# Side-chain swaps in a minibinder for a NifU domain protein

Our target is the NIF system FeS cluster assembly NifU N-terminal domain-containing protein.

Target sequence: MGLNNLRSLYQTLVLDYASHPRNNHKIENADQTETVHNPSCGDTINVFIKLNSDQTKIDDVAFTGSGCTISQASASMMTVAVKGKTIDEALEMTKFFSDLSIGKEVDDKALEMLGDAAVLTQVMQFPARIKCATISWWALEQALLKKGQEND

Starting binder: SPEEREELLRMADALAEVAREIGDEDLLEAVRRMRRRVDEDQEVVAYLVFDAMSSMSPKDAERFFELFDQ

Here is the predicted structure of the unmutated complex.
């Protein structure tokens, strides 16, 4: 990717999600809440999940917290991508994002499901930024897996 | 390319200005490294610039682009 294209993508997509974050708030009476902290850079992401009545789909998802541009953009992109998805789809999307972030290929359907989050993995291919990008997705996964344990 | 070299140095200058405004001495040292290496490997310097932008707060990254776009 050329320098001008990479800079433009960062400014128009990544910075937009970080500076005008979607779903950046608490959810009152959330069905699940998970907090993840990255001690290496001080990022903290809180994820809030509201499920549908059957507890099979994500009706609402939001985040709060602080951190670097990558972690804020990734959290915002994650909430946009997974809202309305089933729990199984959201867990699958977490795996797709993780694979992309470490340079593994995913198919075109996975890229479509991830949306703008897939583009983020193209602009941050340094090992130090992988944790920043994945922390919100890990918080999502932990929250969704905790729900399964509670229904046990 | 000479055009990419010039753009990378403009990016480095904007990063340095953000660093001075917020008092980030580690970022200033990183910028000095970027400037020293631009004639050795422009691709590596580009990745260092984007890593620095990625590690900034959203507010500081906005400030960077304001300075770069002047």
């Amino acid at each position: 990717m050329g320098l001008n294209n990479l800079r433009s993508l960062y400014q128009t997509l990544v910075l937009d999600y970080a500076s005008h974050p979607r779903n950046n708030h608490k959810i009152e009476n959330a069905d699940q809440t998970e907090t993840v902290h990255n001690p290496s850079c001080g990022d903290t992401i809180n994820v809030f999940i509201k499920l549908n009545s059957d507890q099979t789909k994500i009706d609402d998802v939001a985040f709060t917290g602080s951190g670097c541009t990558i972690s804020q953009a990734s959290a915002s992109m994650m909430t946009v991508a997974v809202k309305g998805k089933t729990i199984d789809e959201a867990l699958e999307m977490t795996k797709f994002f993780s694979d992309l972030s470490i340079g593994k290929e995913v198919d075109d359907k996975a890229l479509e499901m991830l949306g703008d989050a897939a583009v983020l993995t193209q602009v941050m291919q340094f090992p130090a930024r992988i944790k920043c990008a994945t922390i919100s997705w890990w918080a999502l996964e932990q929250a969704l897996l905790k729900k399964g344990q509670e229904n046990d | 390319s000479p055009e990419e070299r010039e753009e990378l140095l403009r990016m480095a200058d904007a990063l340095a200005e953000v660093a001075r405004e917020i008092g980030d001495e580690d970022l200033l040292e990183a910028v000095r490294r970027m400037r020293r290496r631009v004639d050795e490997d422009q691709e590596v310097v580009a990745y260092l610039v984007f890593d620095a932008m990625s590690s900034m707060s959203p507010k500081d990254a906005e400030r960077f682009f304001e300075l770069f776009d002047q």

Every structure and binding effect we discuss, however plausible, is a prediction, not a measurement.

## S54G

We begin in the binder's third helix, where Ser54 rests against the target's Ile70 and Arg129 and hydrogen-bonds through its backbone to Tyr10. Probably, S54G leaves the binder holding the target more tightly, and this mutant becomes the current lead. Glycine keeps the Tyr10 bond and adds backbone-to-backbone bonds with the target's Thr69 and Ile70. Removing the side chain seems to let the main chains approach.

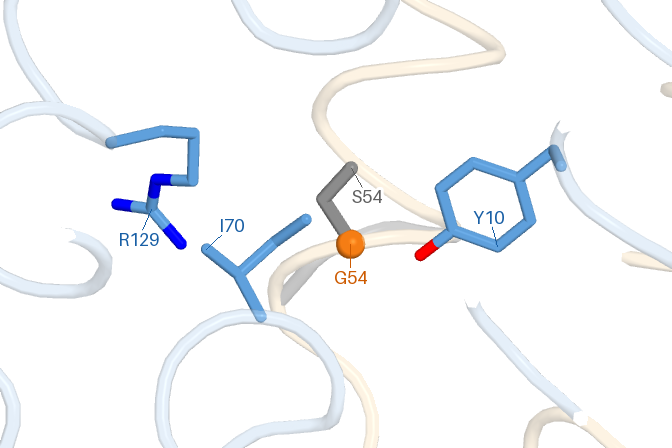
S54G beside the target's Tyr10, Ile70 and Arg129, with the old side chain gray, the new one orange and target residues blue. Only one of the repeated predictions is pictured each time, with dashes for its possible hydrogen bonds; the text follows the consensus of the predictions, so the two can differ.

## D51H and E62K

The binder's Asp51 forms a salt bridge with the target's Arg129, while Glu62, in helix four, touches Leu15 and hydrogen-bonds to Ser19. These swaps yield a binder predicted to grip far less firmly than the current lead. Histidine trades the bridge for a hydrogen bond and packing with Arg129, and lysine only grazes Leu15. Either change could be responsible.

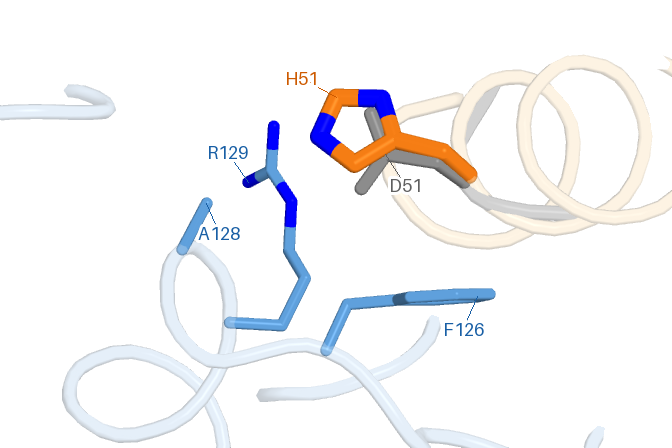
D51H with the target's Phe126, Ala128 and Arg129.

## F50L, A61S and E62R

The binder's Phe50 nestles among the target's Leu3, Leu6, Arg7, Tyr10 and Phe126. Ala61 just brushes Leu15 and Thr69, and Glu62 meets Leu15 and Ser19. Placed in the current lead, these swaps severely impair modelled binding. Arg62 preserves the glutamate's contacts, and Ser61 gains hydrogen bonds to Tyr10 and Thr69, but Leu50 reaches only Leu6. An underfilled pocket is my main suspect.

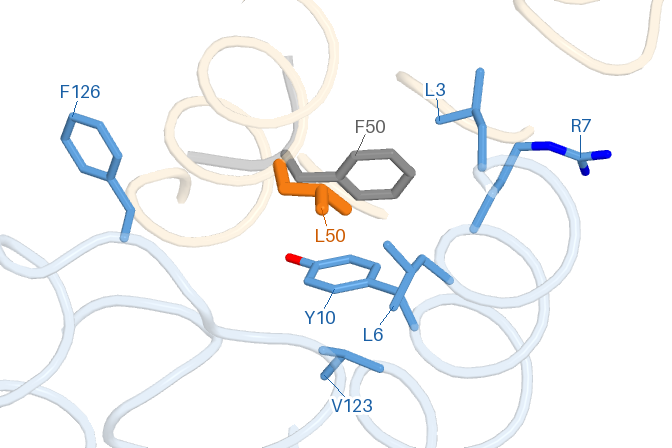
F50L among the target's Leu3, Leu6, Arg7, Tyr10, Val123 and Phe126.

## E4D, E7I and F50K

In the binder's first helix, Glu4 and Glu7 lean on the target's Leu3, and Glu7 pairs with Arg7. Phe50 occupies the pocket we just saw. Against the current lead, this mutant likely loses on binding, and heavily. Asp4 and Ile7 still touch Leu3, but the salt bridge goes, and Lys50 meets only Leu6 and Phe126. A charge probably suits this oily pocket poorly, though we cannot separate the swaps.

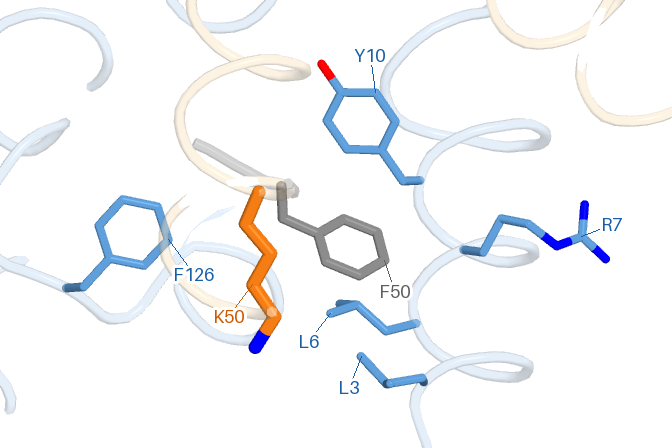
F50K with the target's Leu3, Leu6, Arg7, Tyr10 and Phe126.

## S57H and A61F

Ser57, in a binder loop, bonds through its backbone to the target's Thr69, and Ala61 hardly reaches Leu15 and Thr69. If this pair is tested, it should come out ahead of the current lead, so we carry both forward. His57 adds packing on Gly67 and a hydrogen bond to its backbone. Phe61 spreads across Tyr10, Val14, Leu15 and Thr69, plausibly covering a hydrophobic patch that alanine leaves open.

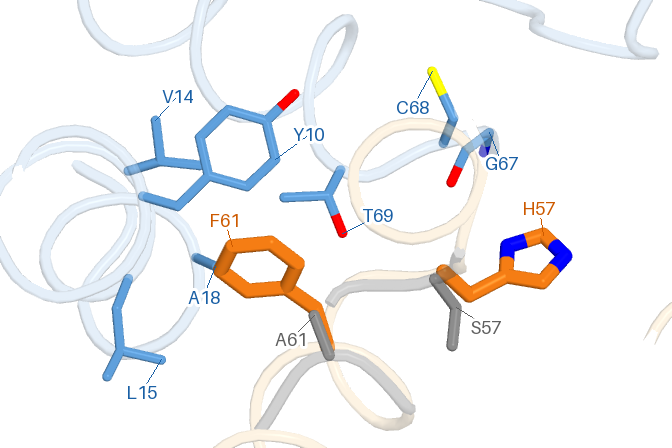
A61F and S57H near the target's Tyr10, Val14, Leu15, Gly67 and Thr69.

## S55G, M56L and F65W

The binder's Ser55 skims the target's Cys68 and Arg129, Met56 makes backbone bonds with Thr69, and Phe65 lies on Tyr10, Gln11 and Leu15. These swaps probably tighten binding, and the mutant becomes the current lead. Gly55 and Leu56 repeat their predecessors' contacts, while Trp65 also reaches Arg7. Its broader ring may explain the gain, but it is never tried alone.

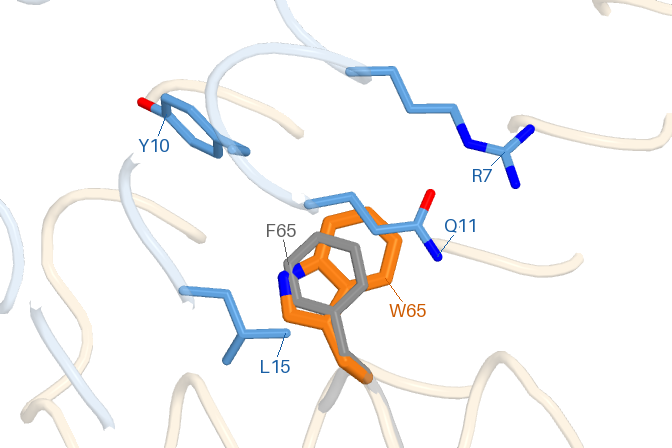
F65W against the target's Arg7, Tyr10, Gln11 and Leu15.

## Y47E

Tyr47, in the binder's third helix, sits against the target's Phe126 and Pro127. Y47E yields a binder expected to grip about as firmly as the current lead, and we keep tyrosine. Glutamate still touches Phe126 but loses Pro127, which suggests the ring is dispensable at this stage.

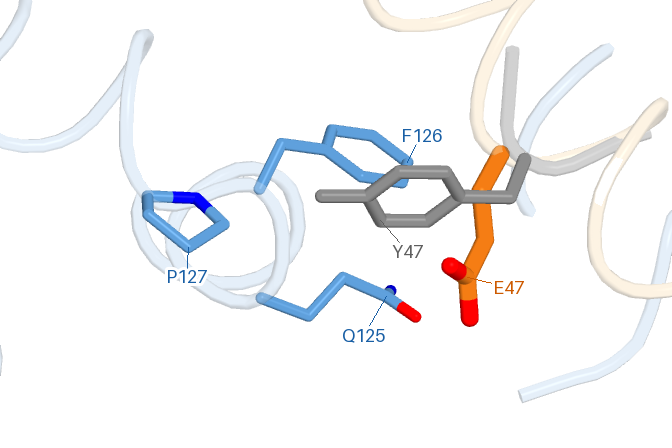
Y47E beside the target's Gln125, Phe126 and Pro127.

## A46K, D51S, M53I and D69N

The binder's Ala46 is only faintly in touch with the target's Met1 and Leu3, as is Asp69 with Gln11. Asp51 meets Phe126 and bridges to Arg129, and Met53 rests on Tyr10. Swapped in together, these changes boost predicted binding, giving us a new current lead.

Lys46 hydrogen-bonds to Met1's backbone and lays its long stem along Leu3 and Leu6. Asn69 bonds to Gln11, Ile53 stays on Tyr10, and Ser51 keeps Phe126. Notice that the Arg129 salt bridge is gone, so it appears expendable when other contacts are gained.

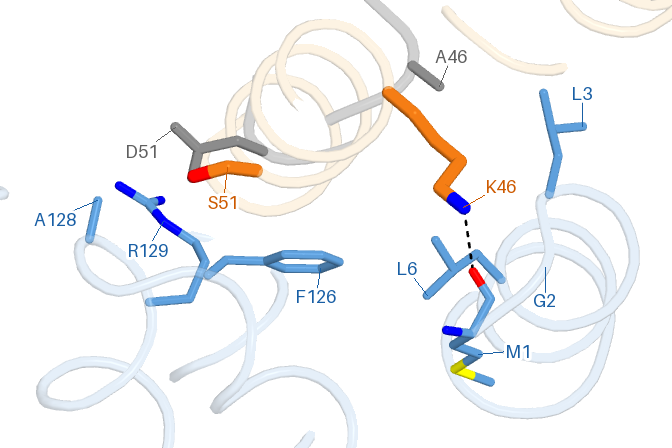
D51S and A46K with the target's Met1, Leu3, Leu6, Phe126 and Arg129.

## E7I, I53E and G55S

The binder's Glu7 touches the target's Leu3 and pairs with Arg7, Ile53 covers Tyr10, and Gly55 lies at the fringe of Cys68 and Arg129. This mutant likely loses to the current lead on binding, by a wide margin. The prediction finds no reliable placement, so we have no new contacts to read. Chemically, removing a salt bridge and pressing a carboxylate against an aromatic ring could both hurt.

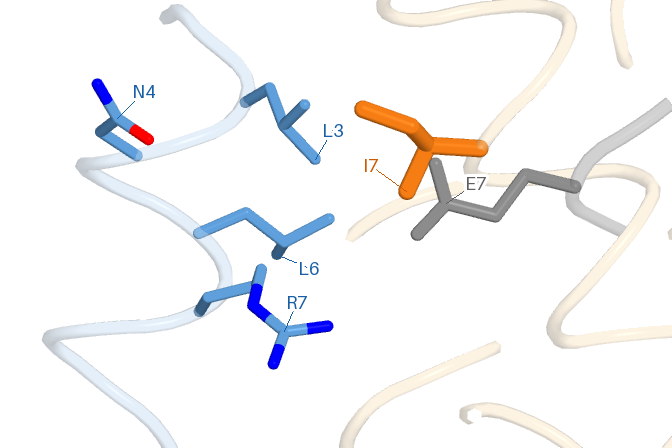
The site of E7I, by the target's Leu3, Asn4, Leu6 and Arg7.

## I53M, G54Q and G55M

Here we change the binder's Ile53, on the target's Tyr10, along with Gly54, backbone-bonded to Thr69 and Ile70, and Gly55, near Cys68 and Arg129. If tested, this mutant should finish far behind the current lead. Met53 keeps Tyr10, Gln54 bonds to Tyr10 and Met124's backbone, and Met55 reaches Cys41 and Arg129. Yet position 54 loses its main-chain bonds, so I suspect the added bulk holds the backbones apart.

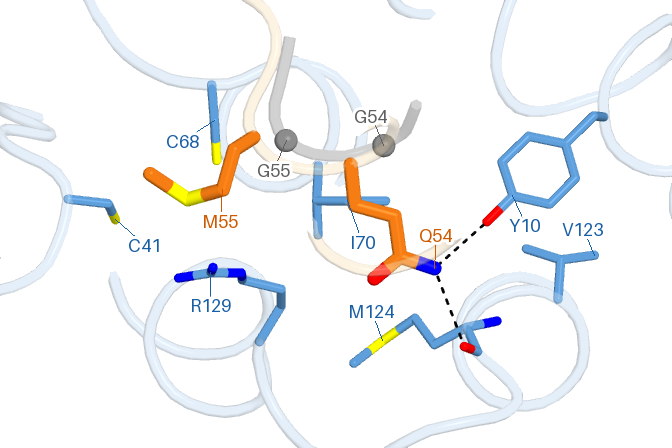
G54Q and G55M near the target's Tyr10, Cys41, Ile70, Met124 and Arg129.

## E40S, I53M and H57R

Glu40, in the binder's second helix, has no lasting contact with the target. Ile53 touches the target's Tyr10, and His57 engages Gly67. Probably, these swaps leave binding about as tight, and the current lead stays. Ser40 remains uninvolved, Met53 keeps Tyr10, and Arg57 exchanges Gly67 for a backbone bond to Thr69. The tie hints that Phe61 supplies more of the earlier gain than His57 does.

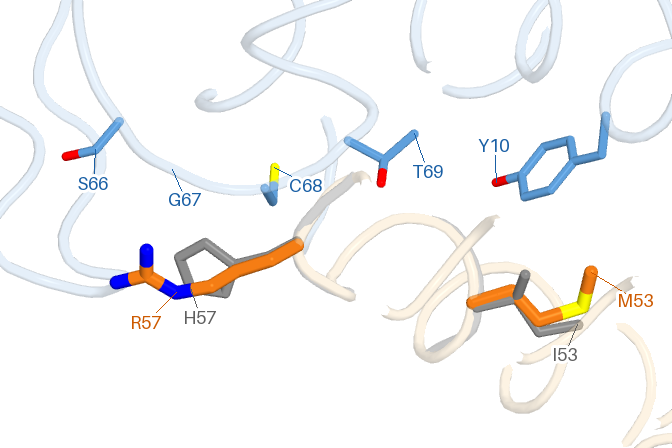
H57R and I53M with the target's Tyr10, Gly67, Cys68 and Thr69.

## Y47I, S51M and L56V

The binder's Tyr47 now hydrogen-bonds to the target's Gln125 and Met1 backbone and touches Leu6 and Phe126. Ser51 also touches Phe126, and Leu56 makes backbone bonds with Thr69. The swaps yield a binder with a much weaker predicted grip than the current lead. Met51 and Val56 keep the old contacts, but Ile47 retains only Phe126, and the binder's Lys46 and Glu62 lose their bonds to Met1 and Ser19. Since position 47 tolerates glutamate earlier, crowding at 51 may share the blame.

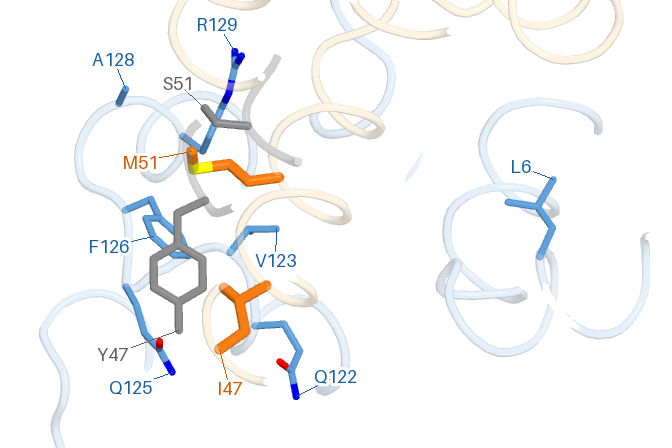
S51M and Y47I near the target's Leu6, Gln125, Phe126 and Arg129.

## K46H

The binder's Lys46 bonds to the backbone of the target's Met1 and runs along Leu3 and Leu6. Swapped into the current lead, K46H impairs computed binding. Histidine holds on to Leu3 alone. This single swap suggests that lysine's reach and flexibility matter here.

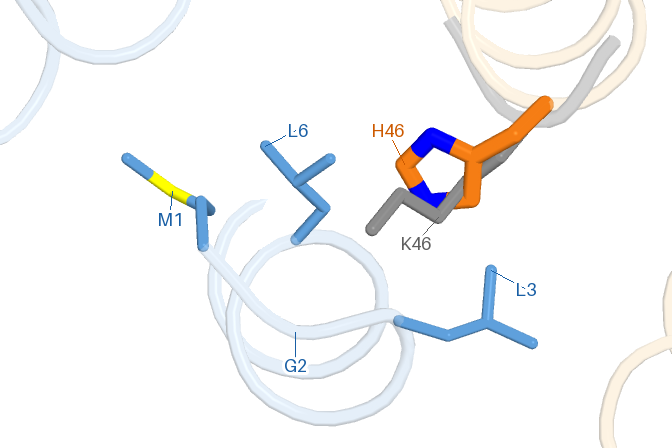
K46H by the target's Met1, Gly2, Leu3 and Leu6.

## E7R, K46A and L56V

The binder's Glu7 pairs with the target's Arg7, Lys46 holds Met1, Leu3 and Leu6, and Leu56 bonds to Thr69. Against the current lead, this mutant likely loses on binding. The binder's new arginine faces the target's Arg7, positive against positive, and Ala46 scarcely reaches Leu3, while Val56 keeps its backbone bonds. Repulsion and the missing lysine probably both contribute.

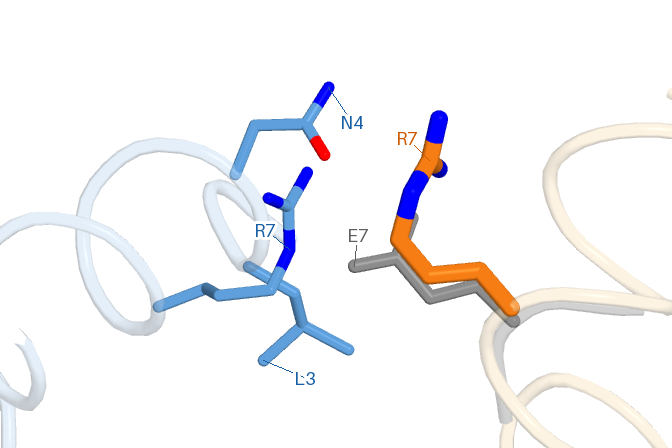
E7R with the target's Leu3, Asn4 and Arg7.

## E7L, S51L and N69G

Again we change the binder's Glu7, the partner of the target's Arg7, now with Ser51, on Phe126, and Asn69, bonded to Gln11. If tested, this mutant should fall far behind the current lead. Leu7 touches Leu3 and Arg7 without a salt bridge, Leu51 shifts to Arg129, and Gly69 makes no stable contact. Lost polar bonds and extra bulk at 51 are both plausible causes.

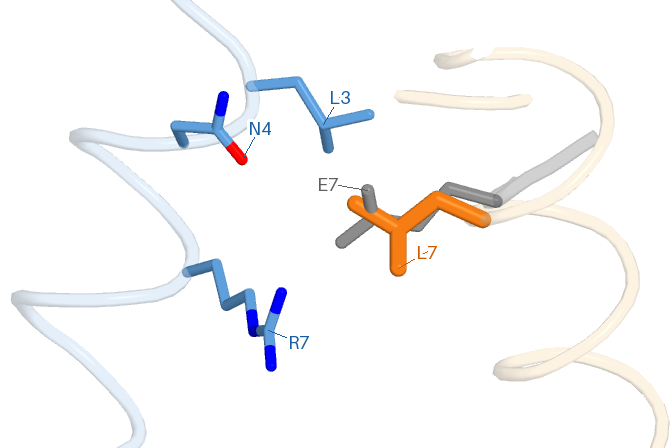
E7L beside the target's Leu3, Asn4 and Arg7.

## L8M and G54A

The binder's Leu8 rests on the target's Leu3, and Gly54 bonds to the main chain of Thr69 and Ile70. Probably, these swaps leave the binder holding on far less tightly than the current lead, and no dependable docked structure emerges. Even a methyl group may disturb the close approach at 54, though we cannot exclude L8M.

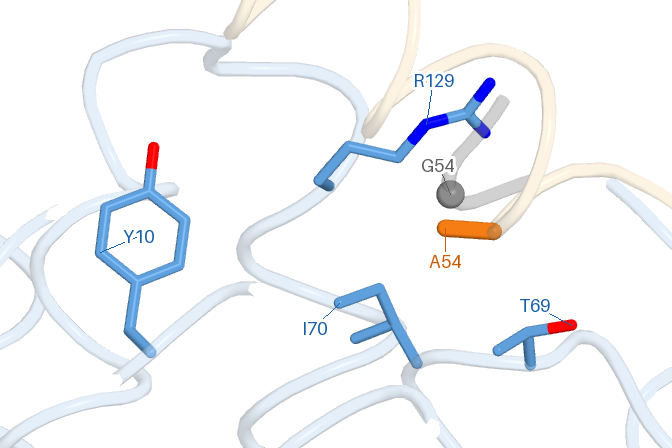
The site of G54A, near the target's Tyr10, Thr69, Ile70 and Arg129.

## F50W

The binder's Phe50 sits among the target's Leu3, Leu6, Arg7, Tyr10 and Phe126. F50W yields a binder predicted to grip much less firmly than the current lead. Tryptophan touches the same residues, but the binder's Glu7 and Leu8 come off Leu3, and Met11 comes off Arg7. The larger ring may be wedging the first helix away.

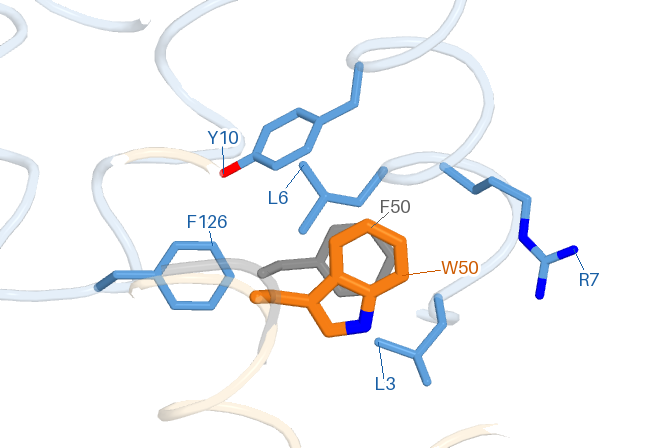
F50W among the target's Leu3, Leu6, Arg7, Tyr10 and Phe126.

## What this target wants

Our best design carries A46K, D51S, M53I, S54G, S55G, M56L, S57H, A61F, F65W and D69N. Its interface is modelled with confidence, and its predicted binding is far better than the starting binder's.

Final binder: SPEEREELLRMADALAEVAREIGDEDLLEAVRRMRRRVDEDQEVVKYLVFSAIGGLHPKDFERFWELFNQ

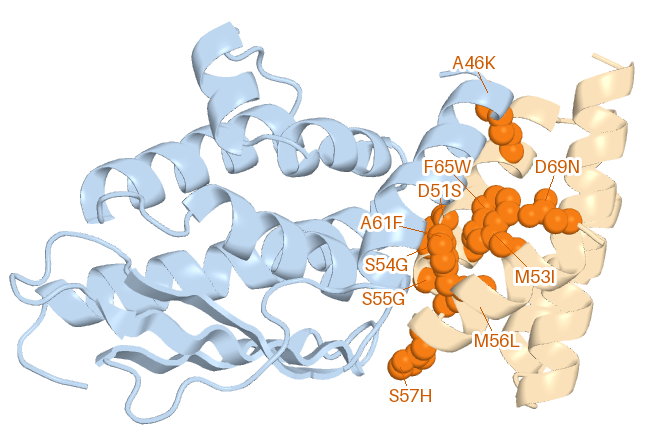
The final complex, with the target pale blue, the binder pale orange and side chains that differ from the start as orange spheres.

The predictions favor a binder built around aromatic packing and close backbone contact. They prefer phenylalanine at 50, in the pocket between the target's Leu3, Leu6, Arg7, Tyr10 and Phe126. Phe61 and Trp65 cover the helix face from the target's Arg7 to Leu15, with isoleucine or methionine at 53 against Tyr10. Glycine at 54 lets the main chain bond to the target's Thr69 and Ile70, supported by the backbone at 56.

Around that core, they favor a long lysine at 46 for the target's Met1, glutamate at 7 for Arg7, glutamate at 62 for Ser19, asparagine at 69 for Gln11, and small residues at 51 and 55. Much of this evidence comes from combined swaps, so individual credit is uncertain. Positions 40 and 57 look more forgiving.

What the predictions warn against is a smaller, larger or charged replacement at 50, any side chain at 54, bulk at 51, a shorter residue at 46, and a nonpolar or positive residue in place of the binder's Glu7.